Nanobody design against limonene-1,2-epoxide hydrolase

A tryptophan on a strand, flanked by leucines and valines, marked this site on limonene-1,2-epoxide hydrolase from an unclassified Arthrobacter. Nearby lay a helix with charged and polar side chains. All structures and outcomes here came from computational prediction and may not reflect real binding.

Target sequence, possibly one domain of the enzyme: MSDSTPLECVLGLIRAVESGGGSESVRPYLADDFKLTEWPHVLSPTGAIRDFRETLSGAEQSRTVVRDQHFDIVRSTSEGGRVVLEMNWSATLLLDLPHWNAGETIRARSTAVFEVVDGKIRSQDSYDCYFTEPGQEAVPAGGSVQDGA

Starting nanobody: QVQLQESGGGLVQAGGSLRLSCAASERTGLFGAVGWFRQGPGKEREFAAAILSPFSTTYYADSVKGRFTISRDNDKNTVYLQMNSLKPDDTAVYYCAAGGLSGSRNKSEAFKPDYWGQGTQVTVSS

In silico complex, binder last:
Amino acid sequence: MSDSTPLECVLGLIRAVESGGGSESVRPYLADDFKLTEWPHVLSPTGAIRDFRETLSGAEQSRTVVRDQHFDIVRSTSEGGRVVLEMNWSATLLLDLPHWNAGETIRARSTAVFEVVDGKIRSQDSYDCYFTEPGQEAVPAGGSVQDGA
Amino acid sequence: QVQLQESGGGLVQAGGSLRLSCAASERTGLFGAVGWFRQGPGKEREFAAAILSPFSTTYYADSVKGRFTISRDNDKNTVYLQMNSLKPDDTAVYYCAAGGLSGSRNKSEAFKPDYWGQGTQVTVSS
């Protein structure tokens, strides 16, 4: 492995997820004791904790759920082995979900916090705010009155 | 080799509730979906409910939507089916199943089980 910084390691994971390559694409970035914590959100109201094997399986399974994943990184913060990304995420759905039909674009404003140890990601905490209303694109910035229709 | 063990079936009066449990020999997050199928007397086995690993979203057959709730406890490798407002038509053998996703837009065909439990009988008396 190269002399990747923690931030470079985390960005590599993001690119691997965007590639749609599944478990093999993400595996190189994750420590064997990796833990993902999904904090509650509209699609998973109780959240989830996933270990290394479950995360790899989830990456593989996502290939039947979404395509054209994209992360627009708004800000990144790195200190030591801790990395924080603030992102806009989007993908095209291949399956129906509670607020979307297959073929639609699903979007979220996401924050993820990573701990990197020895060049591998040891943990990730994800905080996902999904946009469930038609035409919703971003968190309102200042109380602008939207068209009521 | 994945083993699925159902429990919680039994006899209940119409309007009543039961909770089924499915204990898996592996973590349920390893599958694309884990869920329940049922087979009533003289009928083909039909999809009832599933929890999908991507997004942890839940799918329900129209016949049970609003009355049944699927959930899981990852620490116990267990999936639950809470069945409320039971009707005589819900009488069936309920099978736990685990497997992958097919990409079908039809919810009843999206979940493709590879592994099945032995089934547990639910009987709803009128």

Residues are numbered sequentially along each chain, without an antibody numbering scheme. Every change was made in the binder, and each design was compared with the incumbent, the best so far.

1. L101Q ranked far lower than the start. In CDR3, Leu101 had only grazed the target's Gln61, Thr64, Val65 and Leu95. Polar glutamine may have suited this partly hydrophobic patch poorly, but no reliable pose emerged, and such light contacts did not explain so large a drop.

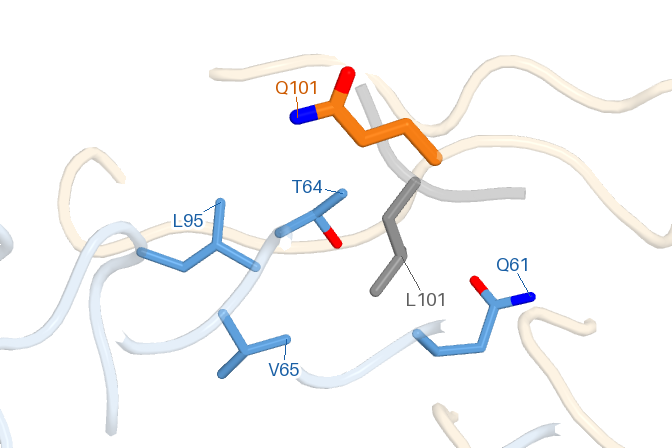
L101Q is overlaid on the earlier pose near Gln61, Thr64, Val65 and Leu95, with the old side chain gray, the new one orange and target residues blue. The close-ups each come from a single predicted structure, whose polar contacts are dashed; the text goes by what most predictions agree on, which may be fewer bonds.

2. With S56D+N106R, predicted binding was weaker. Ser56 in CDR2 had hydrogen-bonded to the target's Arg50, while Asn106 in CDR3 had no stable partner. The variant could not be placed with confidence, and neither change could be blamed alone.

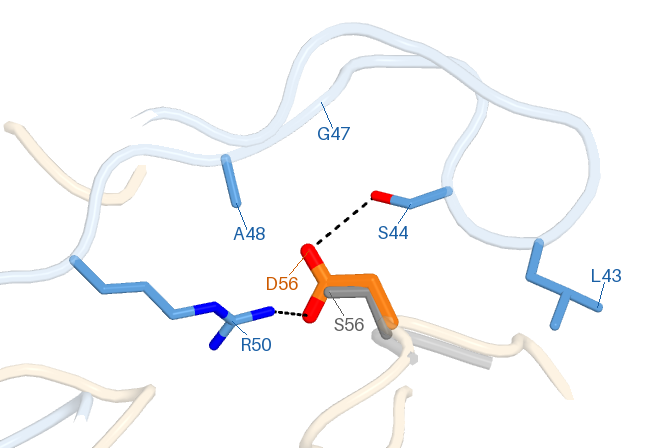
S56D is shown near the target's Leu43, Ser44 and Arg50.

3. S104T+K107M ranked higher, and both CDR3 changes were carried forward. Thr104 brushed the target's Leu94 and Leu95, where serine had brushed only Leu95. Lys107 had skimmed the target's Asp96, whereas Met107 packed against Leu95, a natural partner for a nonpolar chain. The binder's Arg105 gained a salt bridge and a backbone-to-backbone hydrogen bond with Asp96, and its Thr57 reached Pro98. A closer fit to this target loop probably helped.

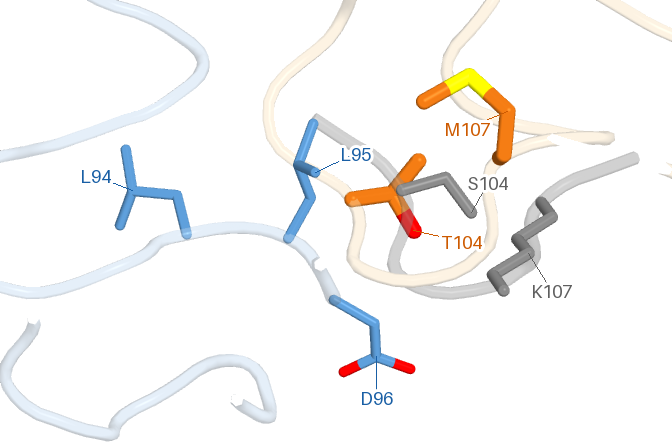
S104T+K107M is shown beside the target's Leu94, Leu95 and Asp96.

4. Computed binding went sharply down with G29D+Y59F, and the pose became uncertain. The backbone of Gly29 in CDR1 had hydrogen-bonded to the target's Glu54, which an aspartate might repel. Tyr59 in CDR2 had rested on the target's Asp96 and Leu97 and bonded to the Asp96 backbone, using a hydroxyl that phenylalanine lacks. Either change could have been responsible.

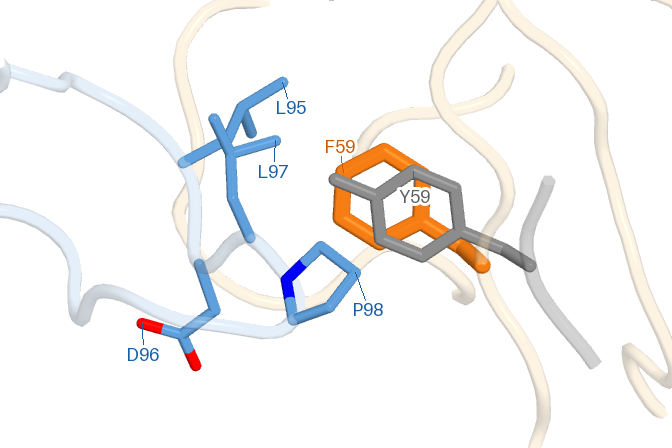
Y59F is shown with the target's Leu95, Asp96, Leu97 and Pro98.

5. F31Y+L101N was far inferior by the score and gave no dependable pose. Phe31 in CDR1 had lightly touched the target's Ser57, and the incumbent's Leu101 had a backbone hydrogen bond to Gln61. A polar amide at 101 had now twice accompanied a large drop, hinting at a preference for leucine, though the tyrosine may have contributed.

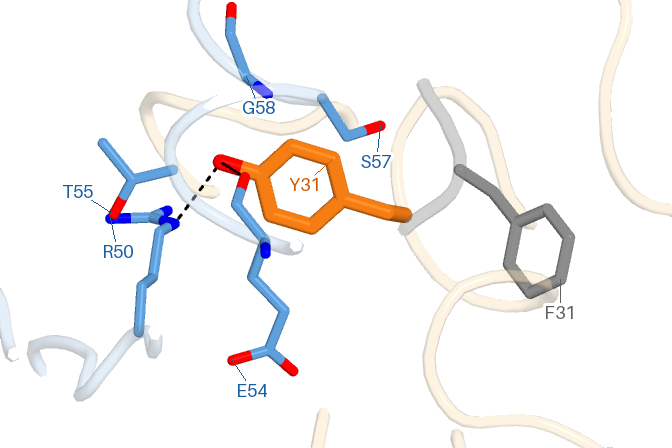
F31Y is shown near the target's Glu54, Ser57 and Gly58.

6. G29V+L30I ranked much lower. In CDR1, Gly29 had bonded to the target's Glu54, while Leu30 had lain against Arg53 and Glu54, its backbone bonding to Ser57. Both replacements branch close to the backbone and may have distorted the loop where it met the helix, though no trustworthy pose was available to check.

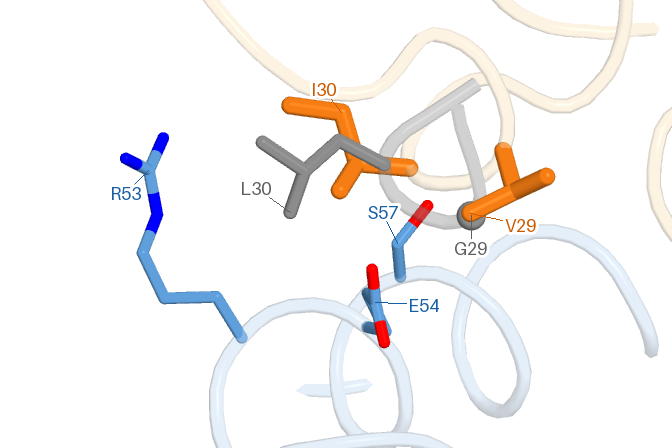
G29V+L30I is shown beside the target's Arg53, Glu54 and Ser57.

7. Predicted binding was much weaker for R27N+G32S, again without a settled pose. Arg27 in CDR1 had formed salt bridges with the target's Asp51 and Glu54, which neutral asparagine cannot make. Gly32 had only just reached the target's Gln61. The lost charge was a plausible cause, but was not tested alone.

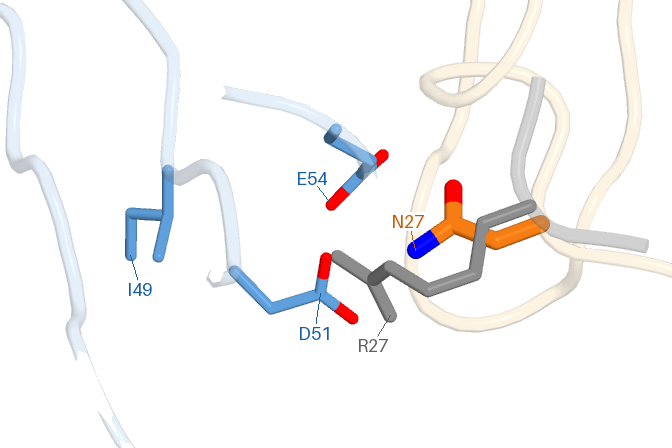
R27N is overlaid on the earlier pose near the target's Ile49, Asp51 and Glu54.

8. P54R+S56D made predicted binding stronger, and this CDR2 pair joined the incumbent. Pro54 had packed against the target's Gln61 and Val65. The long, charged Arg54 formed a salt bridge with Glu38 and hydrogen-bonded to Ser62 and, through its backbone, to Arg50. Asp56 traded serine's bond to Arg50 for packing and a hydrogen bond with the target's Ser44, plus a backbone bond with Leu43. These gains apparently outweighed the binder's lost contacts from Gly29 to Glu54, Phe55 to Trp89 and Tyr59 to Leu97. S56D had also appeared in design 2, so its effect could not be separated from its companions.

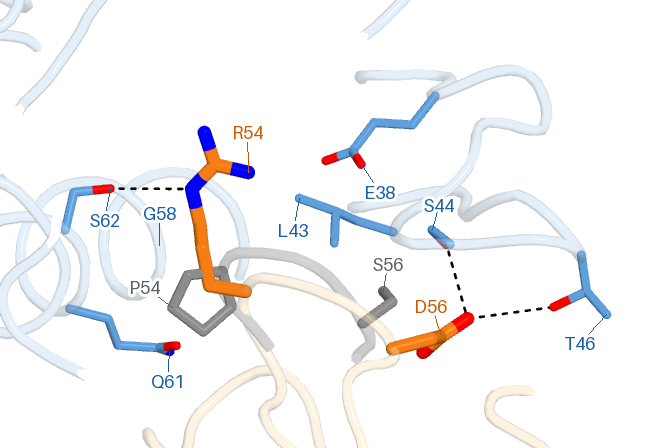
P54R+S56D is shown with the target's Glu38, Leu43, Ser44, Gln61 and Ser62.

9. R27H sent computed binding far down. Histidine still packed against the target's Glu54, but arginine's salt bridge to it was gone. Since histidine is shorter and mostly neutral, this single change suggested that position 27 needed a long, positive side chain.

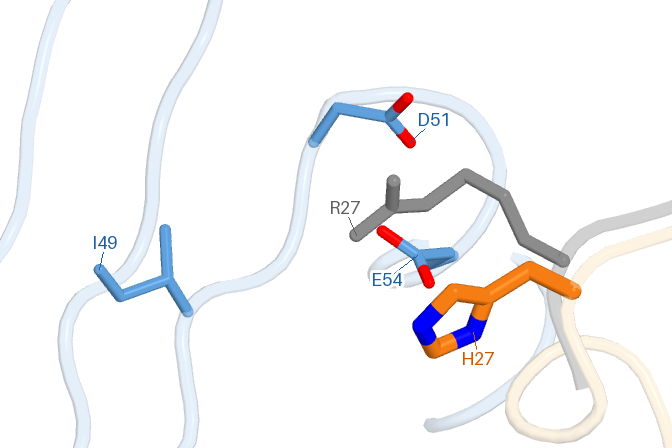
R27H is shown near the target's Ile49, Asp51 and Glu54.

10. G32M was inferior by the score. Where glycine had skimmed the target's Gln61, methionine packed against Gln61 and Val65, and the backbones of binder residues 30 and 32 bonded to Gln61. However, the binder's Arg54 lost its hydrogen bond to Ser62. The added bulk may have disturbed a more useful arrangement.

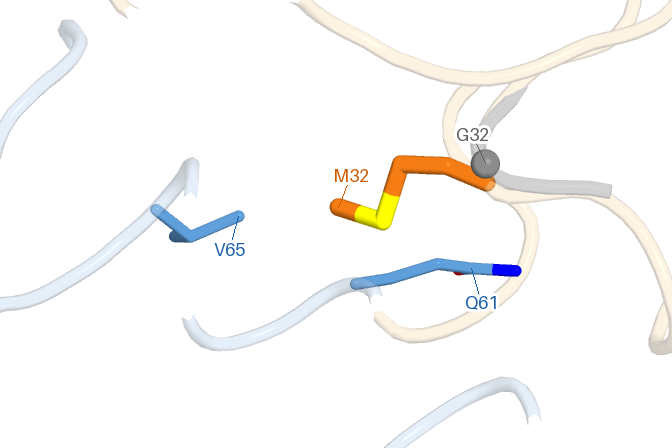
G32M is shown beside the target's Gln61 and Val65.

11. E26F ranked far below the incumbent. Glu26 in CDR1 had formed a salt bridge with the target's Arg53, and phenylalanine found no lasting contact. Charge pairing appeared to matter at this position too.

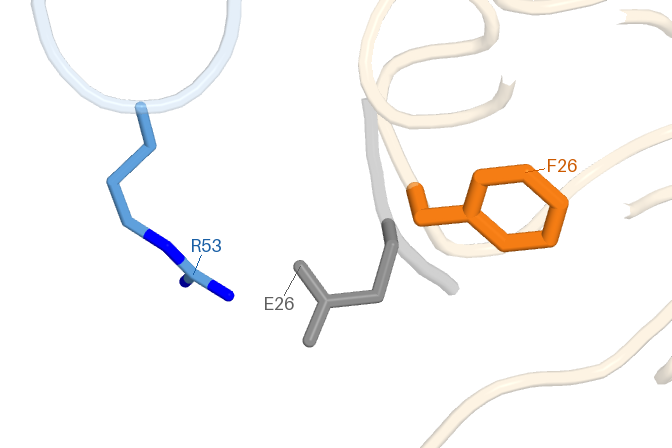
E26F is shown with the target's Arg53.

12. Computed binding went up with S53N, which was kept. Ser53 in CDR2 had bonded to the target's Arg50 through its backbone. Asparagine preserved that bond and added a side-chain one, its longer amide offering an acceptor to arginine. The binder's Leu52 also settled against Val65, and both gains may have helped.

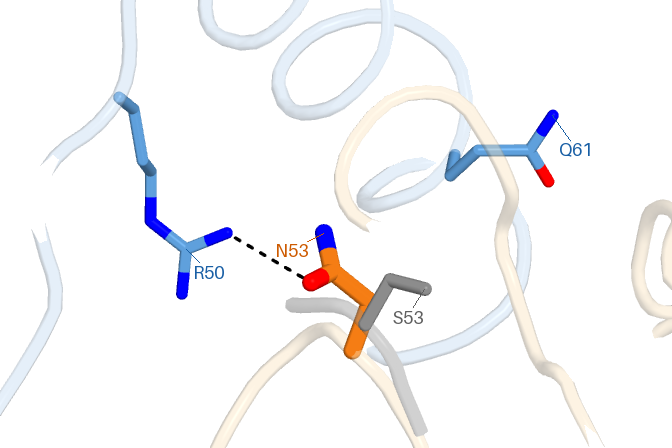
S53N is shown near the target's Arg50 and Gln61.

13. G32S+T57S ranked lower. Ser32 pressed against the target's Gln61 more than glycine had, and the binder's Gly29 and Asn53 also gained contacts there. In CDR2, Ser57 lacked threonine's methyl group and only grazed the target's Leu97 and Pro98, where Thr57 had packed. That loosening was a possible cause, although every design replacing Gly32 had also fared worse.

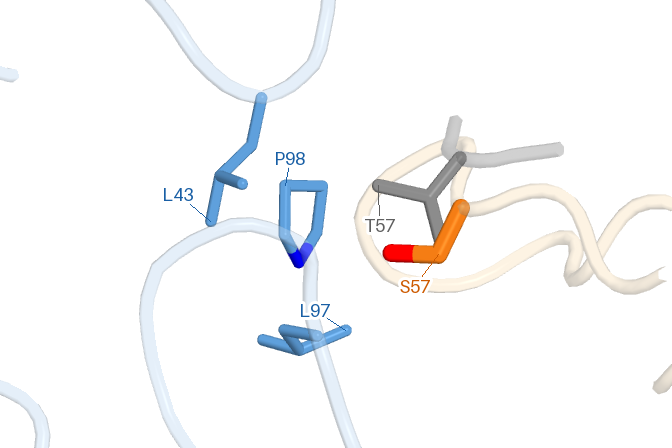
T57S is shown with the target's Leu43, Leu97 and Pro98.

14. For R54Q+R105I, predicted binding was far weaker. Gln54 kept arginine's packing against the target's Val65 but lost the Ser62 hydrogen bond. Ile105 still met the target's Ala102 but gave up both packing and the backbone bond with Asp96. The binder's Leu52 also left Val65. Shortening and neutralizing both arginines seemed to loosen two parts of the interface.

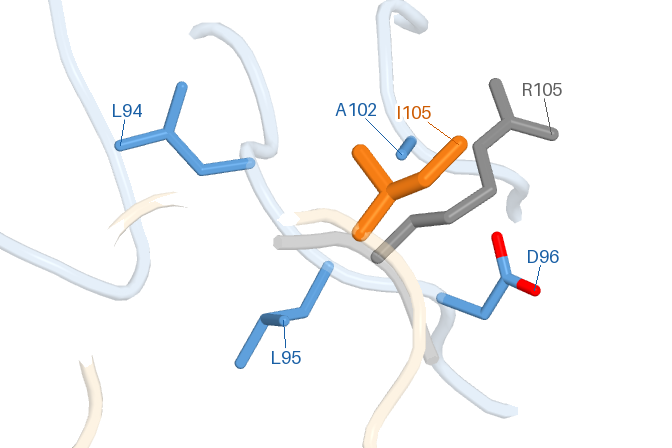
R105I is shown near the target's Leu95, Asp96 and Ala102.

15. L52D+R54K was inferior by the score. Leu52 had packed against the target's Val65 and Leu95, hydrophobic partners ill suited to aspartate, which made no steady contact. Lys54 touched the target's Ser62 and Val65 without arginine's hydrogen bond. The binder's Asn53 and Tyr59 lost their side-chain bonds to Arg50 and Asp96, and new contacts with the target's Ser57, Leu43 and Leu97 evidently did not compensate.

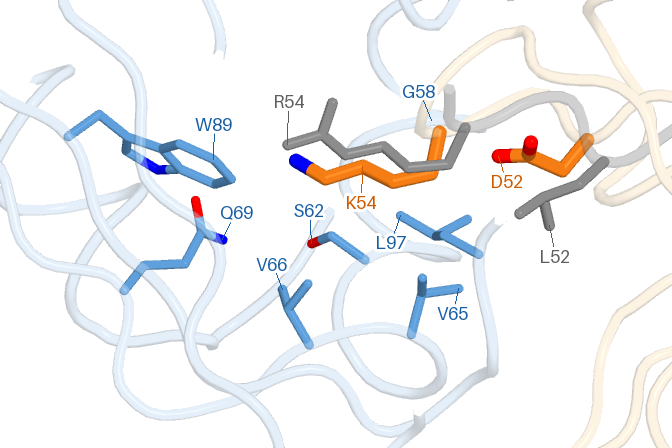
L52D+R54K is shown with the target's Ser62, Val65, Val66 and Leu97.

16. F55R+R105T ranked far lower and left the pose unresolved. Phe55 in CDR2 had nestled among the target's Leu43, Val65, Val66, Trp89, Leu97 and Tyr130, where burying a charge would probably be costly. Arg105 had held the target's Asp96 and Ala102, so its replacement may have shared the blame.

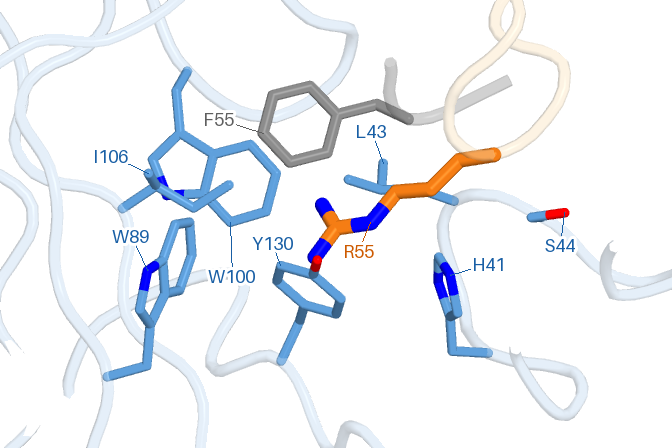
F55R is overlaid on the earlier pose near the target's Leu43, Trp89 and Tyr130.

The best design overall was design 12, carrying S53N+P54R+S56D+S104T+K107M. It ranked far higher than the start, and its predicted interface was moderately confident.

Final nanobody: QVQLQESGGGLVQAGGSLRLSCAASERTGLFGAVGWFRQGPGKEREFAAAILNRFDTTYYADSVKGRFTISRDNDKNTVYLQMNSLKPDDTAVYYCAAGGLSGTRNMSEAFKPDYWGQGTQVTVSS

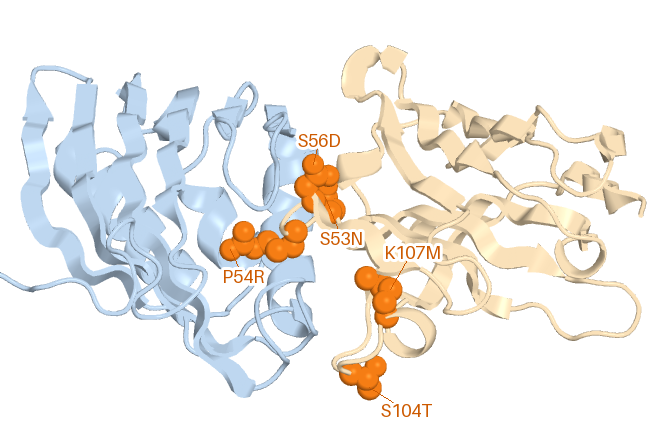
The final complex is shown with the target pale blue, the binder pale orange and side chains differing from the start as orange spheres.

The predictions favored complementary charges along the target's helix, with the binder's Glu26 facing Arg53 and its Arg27 facing Glu54. In CDR2 they favored Asn53 bonding to the target's Arg50. Less certainly, since these positions changed only in pairs, they favored aromatic Phe55 in the Trp89 pocket, nonpolar Leu52 against Val65 and Leu95, Arg54 reaching Ser62, and Asp56 beside Ser44. The binder's Thr57, Tyr59 and Arg105 held the target loop around Asp96 through packing and hydrogen bonds.

The predictions argued against removing the CDR1 charges, enlarging the binder's Gly29 or Gly32, making Leu101 polar, or putting charge at 52 or 55. Extra contacts with the target's Gln61 did not make up for losses elsewhere.